A single lysine gives this site its character. It stands on a target helix, and the starting binder surrounds it with charge: two acids form salt bridges with it, while an arginine of like charge sits close by. Around it the surface is mixed, with greasy patches beside more charged residues and a serine-bearing loop. The target is a Peptidase C39 domain-containing protein, and the binder is an 87-residue minibinder.

Target sequence: MKNPQTRALMIGKYGCLAMCYLYCMGIIPESEGEMIKHISTAMDKGLLDEECTVLNASALLHFFTGKNWHVEKKEIKDISRIKGPTPVRYVYFDEKGKEHGHWVVVEDGKIVFNSISNSVCVKIGKPASARIITLYK

Starting design: NSAEDRALLAGDPDDDEGPDLELSPDDPNAPEIPPELRDPNRTPRERAVLAYELARRAGSPAERRAYLRIARRILRGIVADWDRADQ

Predicted complex (target, then binder):
Amino acid sequence: MKNPQTRALMIGKYGCLAMCYLYCMGIIPESEGEMIKHISTAMDKGLLDEECTVLNASALLHFFTGKNWHVEKKEIKDISRIKGPTPVRYVYFDEKGKEHGHWVVVEDGKIVFNSISNSVCVKIGKPASARIITLYK
Amino acid sequence: NSAEDRALLAGDPDDDEGPDLELSPDDPNAPEIPPELRDPNRTPRERAVLAYELARRAGSPAERRAYLRIARRILRGIVADWDRADQ
């Protein structure tokens, strides 16, 4: 592993979707270090790039659980119909028109996990996209 | 920008030296530390990112060094936690 402090910063800054996937898989780290270790290990295996881009969601979830998952991108306008734990991207546009996004987990129409305690995207933004997760047989 | 972030975090001449993360109220010339950096409702990684962003936006070299020192101390703590989780 390269510089672990730099990697911890990158994960803290860009890792919200990867953390959402951990939550959806029922992996509840006992500490910040354990959280970041899971994601850093996935980076070492090439499942995330150095900005925590999820390169193959099904492969990442297989790495986390050993099970075969299907992940479908779906555009959404609200979270009311979401039942099982689902990553949802909230988006707002700043005064310069730049898009800002943040991923949370929604279950039963409610946000149940948010990696940032005071997310502007959640406060003033709107849901725009979901990653629908289903288990293969 | 991840390249800019890595360069800034690596390049502070004070990163091997500095006080513990505890703040001294006795230095009237010390930069005022935003209360968000001590907020118990924020996770260590949130506080590290905030300190780093404050360093990026600092108005003086002394302020930038102080925030980078804070960020590095928190990040070292996170790394120490994941080493313990390996046991």

The lysine is the target's K13, held by the binder's D5 and E53, with the binder's R56 nearby. Binder helix 1 also meets the target's T6, L9, E50 and E51. Helix 2 and the loop before it reach the target's E32 and the loop at S115 to S117. Helix 3 lies along the target's P4, Q5, I36 and K37.

All structures and binding effects here are computed, not measured; plausible as they are, they remain predictions.

## Candidate 1: R76→Y

The first parent is the starting design. R76 sits on binder helix 3 and packs against the target's Q5. What happens when a tyrosine takes its place?

Prediction: the replacement is predicted to impair binding, and the parent stays. Y76 only grazes Q5, and the binder shifts in its modelled pose. The likely reason is that the aromatic ring is a poorer partner for this polar neighbour than the long arginine.

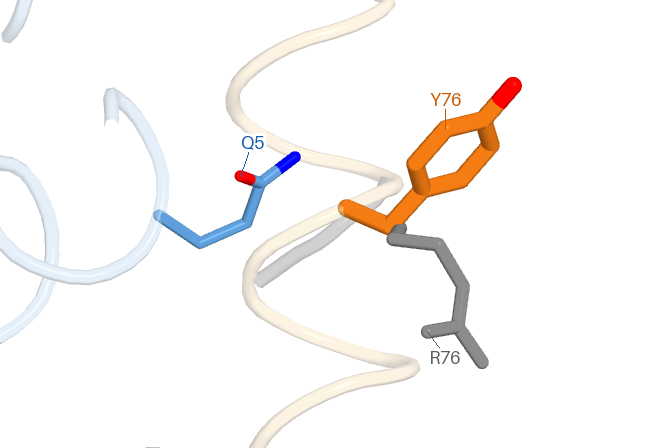
Close-up of R76→Y beside the target's Q5, with the old side chain gray, the new one orange and the target's residue blue. These views use one predicted model apiece and draw its polar contacts as dashes; the text goes by what most predictions agree on, which may be fewer bonds.

## Candidate 2: D86→N

D86, near the end of helix 3, packs against the target's K37 and forms a salt bridge with it. Does asparagine, similar in size but uncharged, serve as well?

Prediction: computed binding goes down sharply, so D86 is kept. The model gives N86 no reliable placement, so its new contacts are unknown. The loss probably reflects the missing negative charge opposite a lysine.

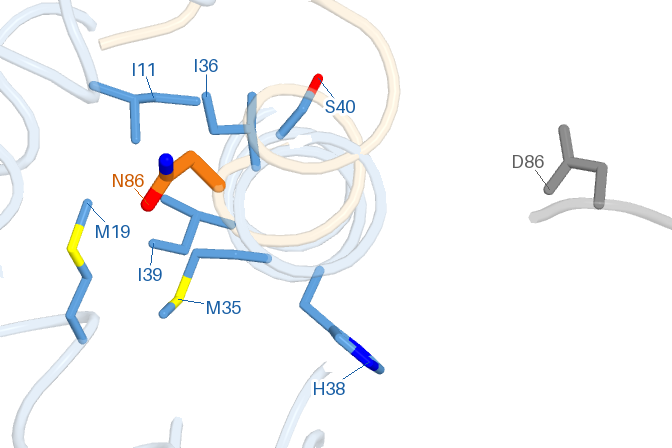
Close-up of D86→N, the variant laid onto the earlier design's pose, with target residues including I36, H38 and S40.

## Candidate 3: L9→A

The binder's L9, on helix 1, packs against the target's T6 and the target's own L9. How much depends on that side chain if alanine replaces it?

Prediction: the replacement is expected to hurt binding, and the parent is unchanged. A9 keeps no steady contact with the target. Nearby, the binder's S2 loses its contacts with E51, and R6 no longer packs on T6. Alanine is probably too small to fill the greasy space that leucine occupies.

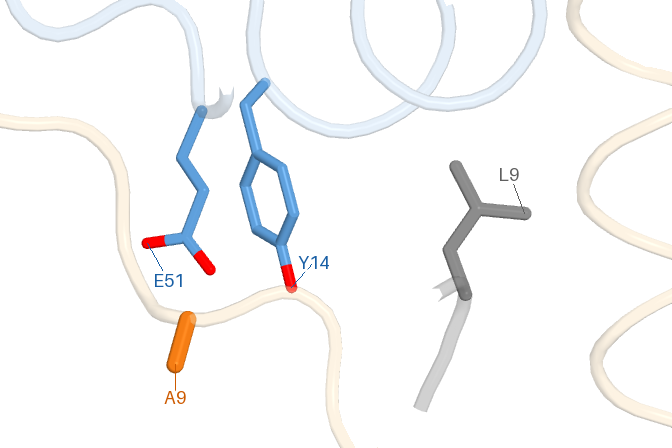
Close-up of L9→A, the old binder laid onto the new pose, with the target's Y14 and E51.

## Candidate 4: E46→F, V49→W, E53→D

Three replacements fall on helix 2. E46 packs on the target's I116 and S117 and hydrogen-bonds to S117, V49 packs on G12 and K13, and E53 forms a salt bridge with K13. Can this face take two large aromatics and a shorter acid?

Prediction: the trio is predicted to diminish binding by a wide margin, and none of it is carried forward. No dependable pose emerges for the new side chains. Phenylalanine cannot replace glutamate's charge, and tryptophan is far bulkier than valine, but the trio does not show which change matters most.

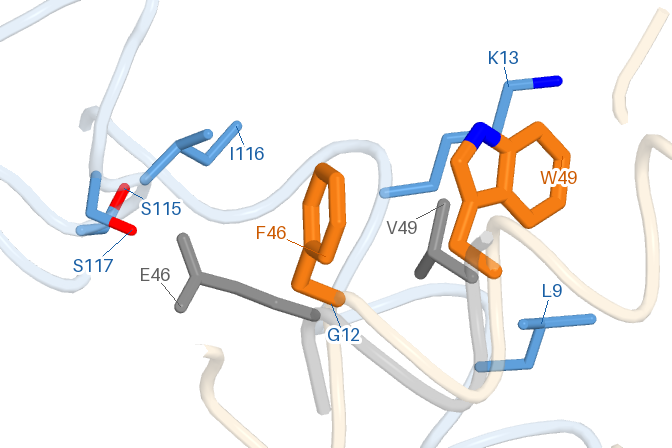
Close-up of E46→F and V49→W with target residues including G12, K13, I116 and S117.

## Candidate 5: R6→K, E46→K, R72→M

R6 on helix 1 packs on the target's T6 and pairs with E50. E46 holds S117, while R72 on helix 3 only brushes Q5. What if R6 keeps its charge, E46 reverses its own and R72 loses it?

Prediction: computed binding drops heavily, and the parent survives intact. The modelled contacts of all three newcomers are too uncertain to read. Reversing the charge at E46 is a plausible cause, though the other two replacements could share in it.

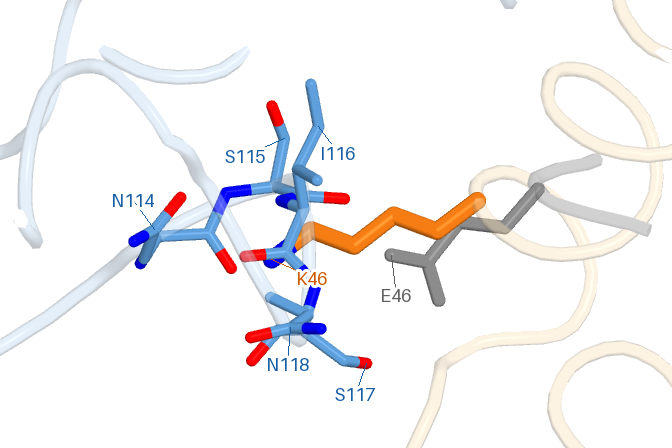
Close-up of E46→K, the variant laid onto the earlier design's pose, with target residues including S115, I116 and S117.

## Candidate 6: L9→D, W82→Y

This pair touches two greasy anchors. The binder's L9 meets the target's T6 and L9, while W82 on helix 3 spreads over M1, P4, G33, I36 and K37. Would an acid at one and a smaller aromatic at the other be tolerated?

Prediction: together they are expected to hurt binding, and both original residues remain. The model cannot settle where either new side chain goes. Aspartate's charge suits a greasy contact badly, which may explain part of the loss; the share due to W82→Y stays unknown.

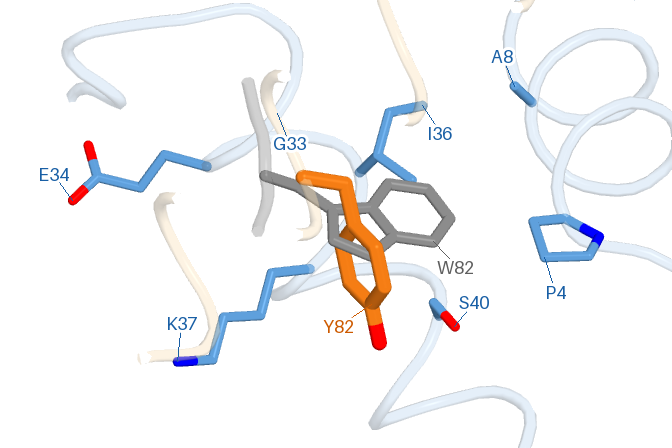
Close-up of W82→Y with target residues including P4, G33, I36 and K37.

## Candidate 7: I78→P, V79→I

I78 and V79 are neighbours on helix 3. The first packs on the target's E32, the second on P4 and Q5. Can proline and isoleucine stand in for them?

Prediction: binding is predicted to be greatly impaired, so the parent carries on. Neither replacement has a trustworthy modelled position. Proline tends to disrupt helices, a likely source of trouble here, although V79→I is not tested separately.

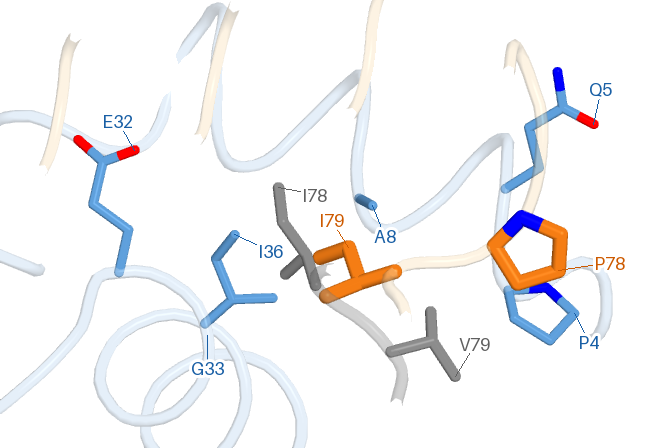
Close-up of I78→P and V79→I with target residues including P4, Q5, E32 and I36.

## Candidate 8: R42→H, I78→L, D81→R

R42, in the loop before helix 2, lightly touches the target's S117 and N118. I78 packs on E32, and D81 on helix 3 skims S31 and G33. Do these three changes, one of them a charge reversal, improve the fit?

Prediction: the set is predicted to diminish binding by a large amount, and the parent is retained. With no firm placement for the new residues, the contacts leave the cause open. Even a mild swap such as isoleucine to leucine cannot be cleared or blamed.

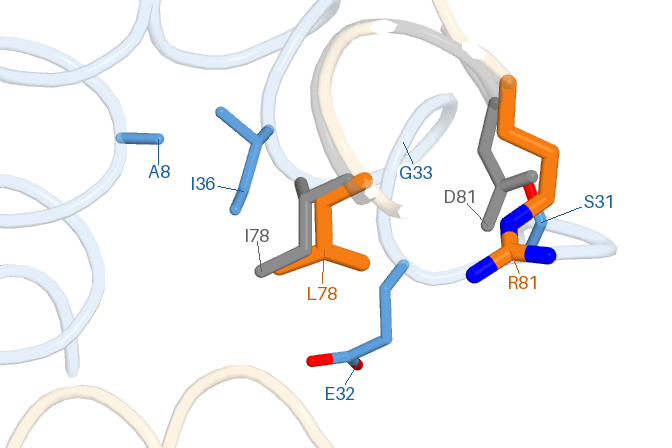
Close-up of I78→L and D81→R, the variant laid onto the earlier design's pose, with target residues including S31, E32 and I36.

## Candidate 9: R6→A

Here R6 changes alone. It packs on the target's T6 and forms a salt bridge with E50. Is that bridge essential?

Prediction: computed binding holds about level, and R6 stays in the parent. A6 merely grazes T6, and the bridge is gone. The binder's L9 gains packing on Q5, but D5 loses its hydrogen bond to Y14 and W82 its contact with M1. The R6 bridge therefore seems to add little by itself.

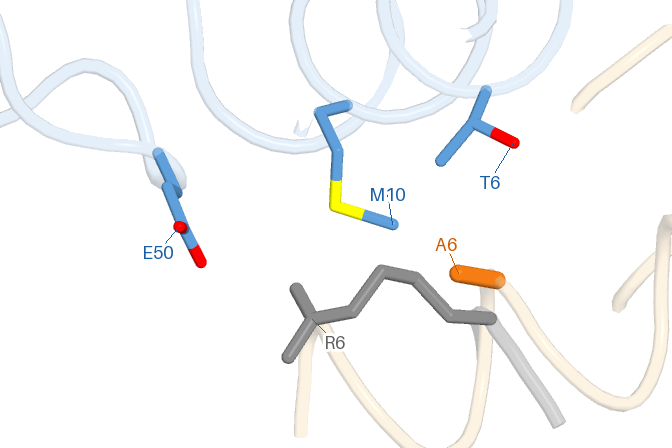
Close-up of R6→A with the target's T6, M10 and E50.

## Candidate 10: N1→R, A48→K, E53→I

N1 has no steady contact with the target, A48 on helix 2 lightly touches its L9, and E53 pairs with K13. What follows from adding two positive charges and removing a negative one?

Prediction: the combination is expected to hurt binding badly, and it is set aside. Its side chains have no confidently modelled contacts. More positive charge and less negative charge should suit a lysine-bearing surface poorly, though no single replacement can be singled out.

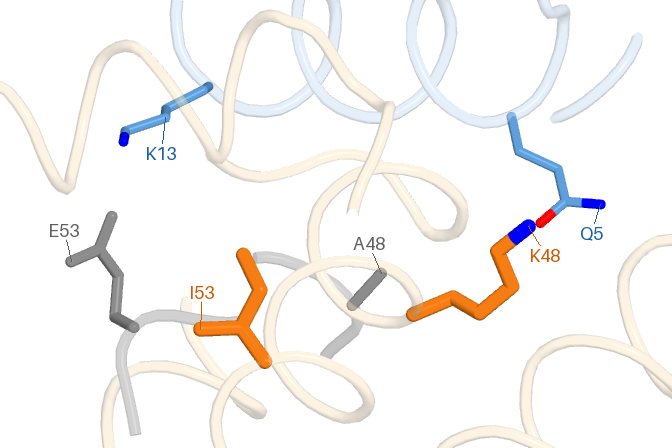
Close-up of A48→K and E53→I, the variant laid onto the earlier design's pose, with the target's Q5 and K13.

## Candidate 11: V49→L

V49 sits on helix 2 against the target's G12 and K13. Does a slightly larger greasy side chain do better there?

Prediction: far from it; the replacement is predicted to impair binding strongly, and valine stays. L49 cannot be placed with confidence. Space may be tight at this spot, which would also fit the poor showing of the group containing V49→W.

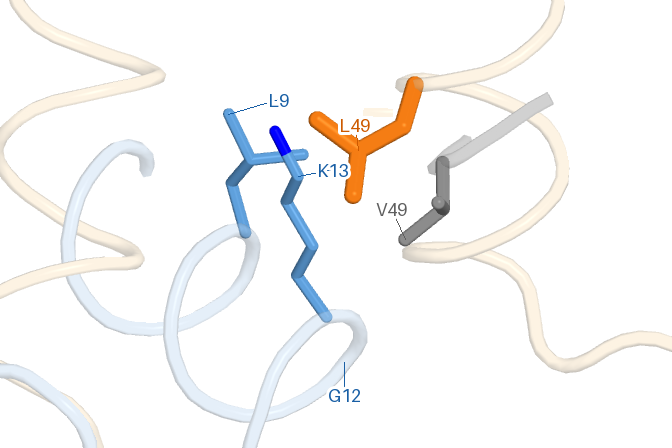
Close-up of V49→L, the variant laid onto the earlier design's pose, with the target's L9, G12 and K13.

## Candidate 12: R42→K, T43→A

Both replacements lie in the loop before helix 2. R42 lightly touches the target's S117 and N118, and T43 packs on E32. What do a different positive residue and a smaller neighbour bring?

Prediction: the pair is predicted to improve binding, and it becomes the new parent. K42 hydrogen-bonds to S117, while A43 now only skims E32 and the backbone of N41 drops its own hydrogen bond to S117. The new K42 bond may help, but the two replacements are not separated.

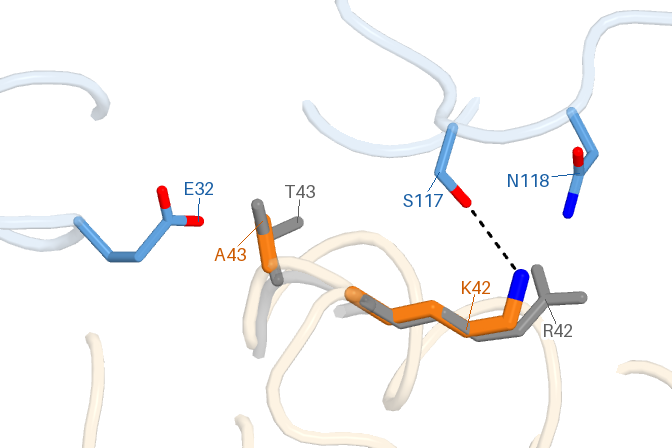
Close-up of R42→K and T43→A with the target's E32, S117 and N118.

## Candidate 13: P44→N, V79→Q

On the updated parent, P44 at the start of helix 2 packs on the target's E32, and V79 on helix 3 packs on P4 and Q5. Can both positions turn polar?

Prediction: computed binding goes down by a large margin, and K42 and A43 are carried on without this pair. The new side chains lack a reliable pose. Polar groups may be a poor trade for greasy packing here, but the blame cannot be divided.

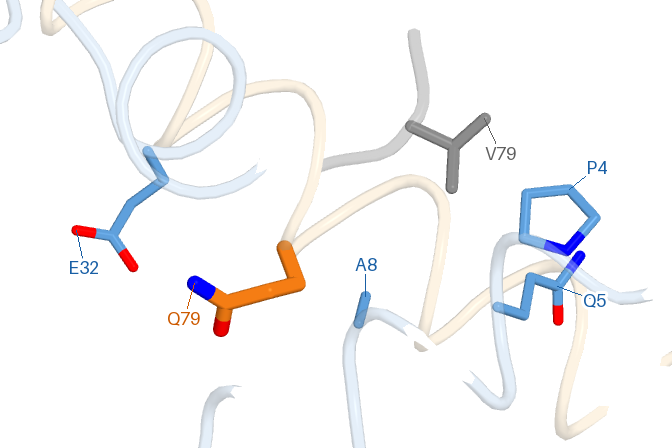
Close-up of V79→Q, the variant laid onto the earlier design's pose, with the target's P4, Q5, A8 and E32.

## Candidate 14: Y52→L

Y52 on helix 2 packs on the target's L9. Is an aromatic ring needed there, or will leucine do?

Prediction: leucine is predicted to boost binding, and L52 joins the parent. It still packs on the target's L9, a greasy match without tyrosine's polar hydroxyl, which may be the advantage. On helix 1, S2 gains contacts with Y14, and R6 gains a hydrogen bond to the backbone of E50. Against that, V49 loses G12 and E53 loses its salt bridge with K13.

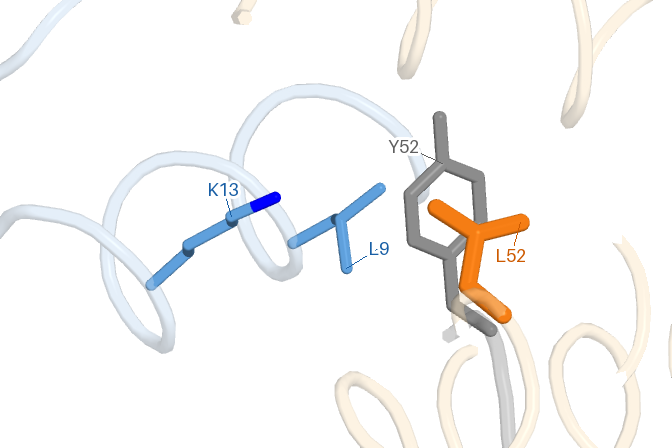
Close-up of Y52→L with the target's L9 and K13.

## Candidate 15: R57→E, A71→L, D86→E

R57 on helix 2 and A71 on helix 3 have no steady target contact, while D86 packs on and pairs with K37. Do a charge reversal, a larger greasy residue and a longer acid add anything?

Prediction: the trio is expected to help binding, and all three replacements enter the parent. E57 still touches nothing steadily, L71 grazes the target's L9, and E86 packs on K37 without the former salt bridge. E53 regains its bridge to K13, while I78 loses E32 and W82 loses G33. With gains and losses mixed, the contacts do not settle the cause.

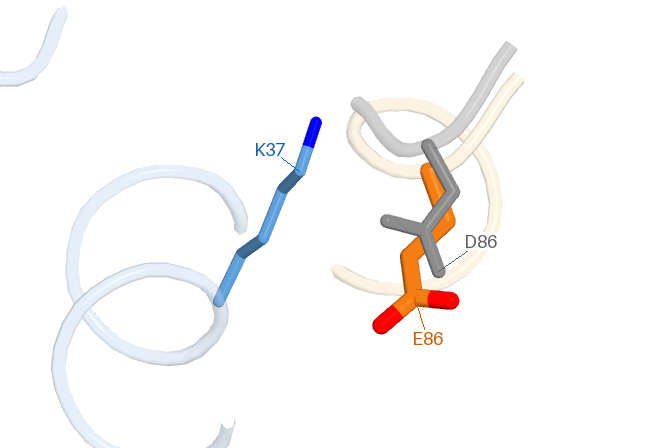
Close-up of D86→E with the target's K37.

## Candidate 16: S2→A, L75→Q, A85→V

S2 on helix 1 contacts the target's Y14 and E51. On helix 3, L75 packs on Q5, A8 and L9, and A85 packs on G33 and E34. Can these three positions change together?

Prediction: the set is predicted to diminish binding severely, so the parent remains as it was. None of the new side chains has a dependable pose. Placing polar glutamine in L75's greasy contact is a reasonable suspect, but the other two may contribute.

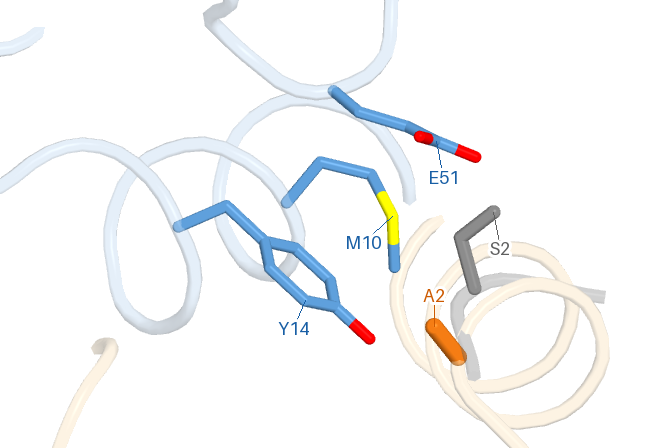
Close-up of S2→A, the variant laid onto the earlier design's pose, with the target's M10, Y14 and E51.

## The final design

The best design is the parent left standing after candidate 15. It carries K42, A43, L52, E57, L71 and E86, and its binding is predicted to be much better than that of the starting design.

Final design: NSAEDRALLAGDPDDDEGPDLELSPDDPNAPEIPPELRDPNKAPRERAVLALELAREAGSPAERRAYLRILRRILRGIVADWDRAEQ

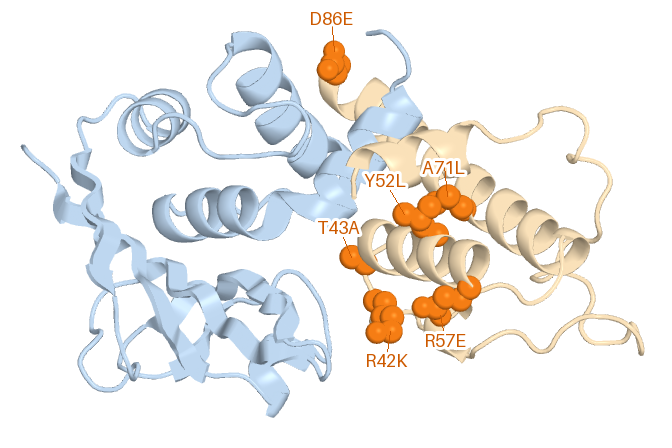
The whole final complex, target pale blue and binder pale orange, with the side chains that differ from the start as orange spheres.

## What this target wants from a binder

The predictions favor greasy side chains over the target's L9 and its surroundings. The binder's L9 and L52 have the clearest support, since each is tested alone: trimming L9 to alanine hurts, and replacing Y52 with leucine helps. L75 and W82 pack nearby or further along helix 3, but their replacements are tested only in groups. V49 should stay small, as leucine alone is strongly disfavored.

Near the target's lysines, the predictions favor acids. At position 86, asparagine fails alone, while glutamate appears in a successful trio, so a negative charge facing K37 looks worth keeping. D5 and E53 play a similar part at K13, though D5 is never varied and E53 only in groups. R45, also untested, pairs with the target's E32.

At the serine-bearing loop, E46 and K42 both hydrogen-bond to S117. Groups that replace E46 do badly, and the pair that brings in K42 does well, but neither effect is isolated. By contrast, R6 seems dispensable on its own, despite its salt bridge.

What to avoid, on these predictions, is shrinking the greasy contact at the binder's L9, enlarging V49, or neutralizing the acid at 86. Proline within helix 3 and added positive charge near K13 also look risky, though the evidence there comes from combined replacements.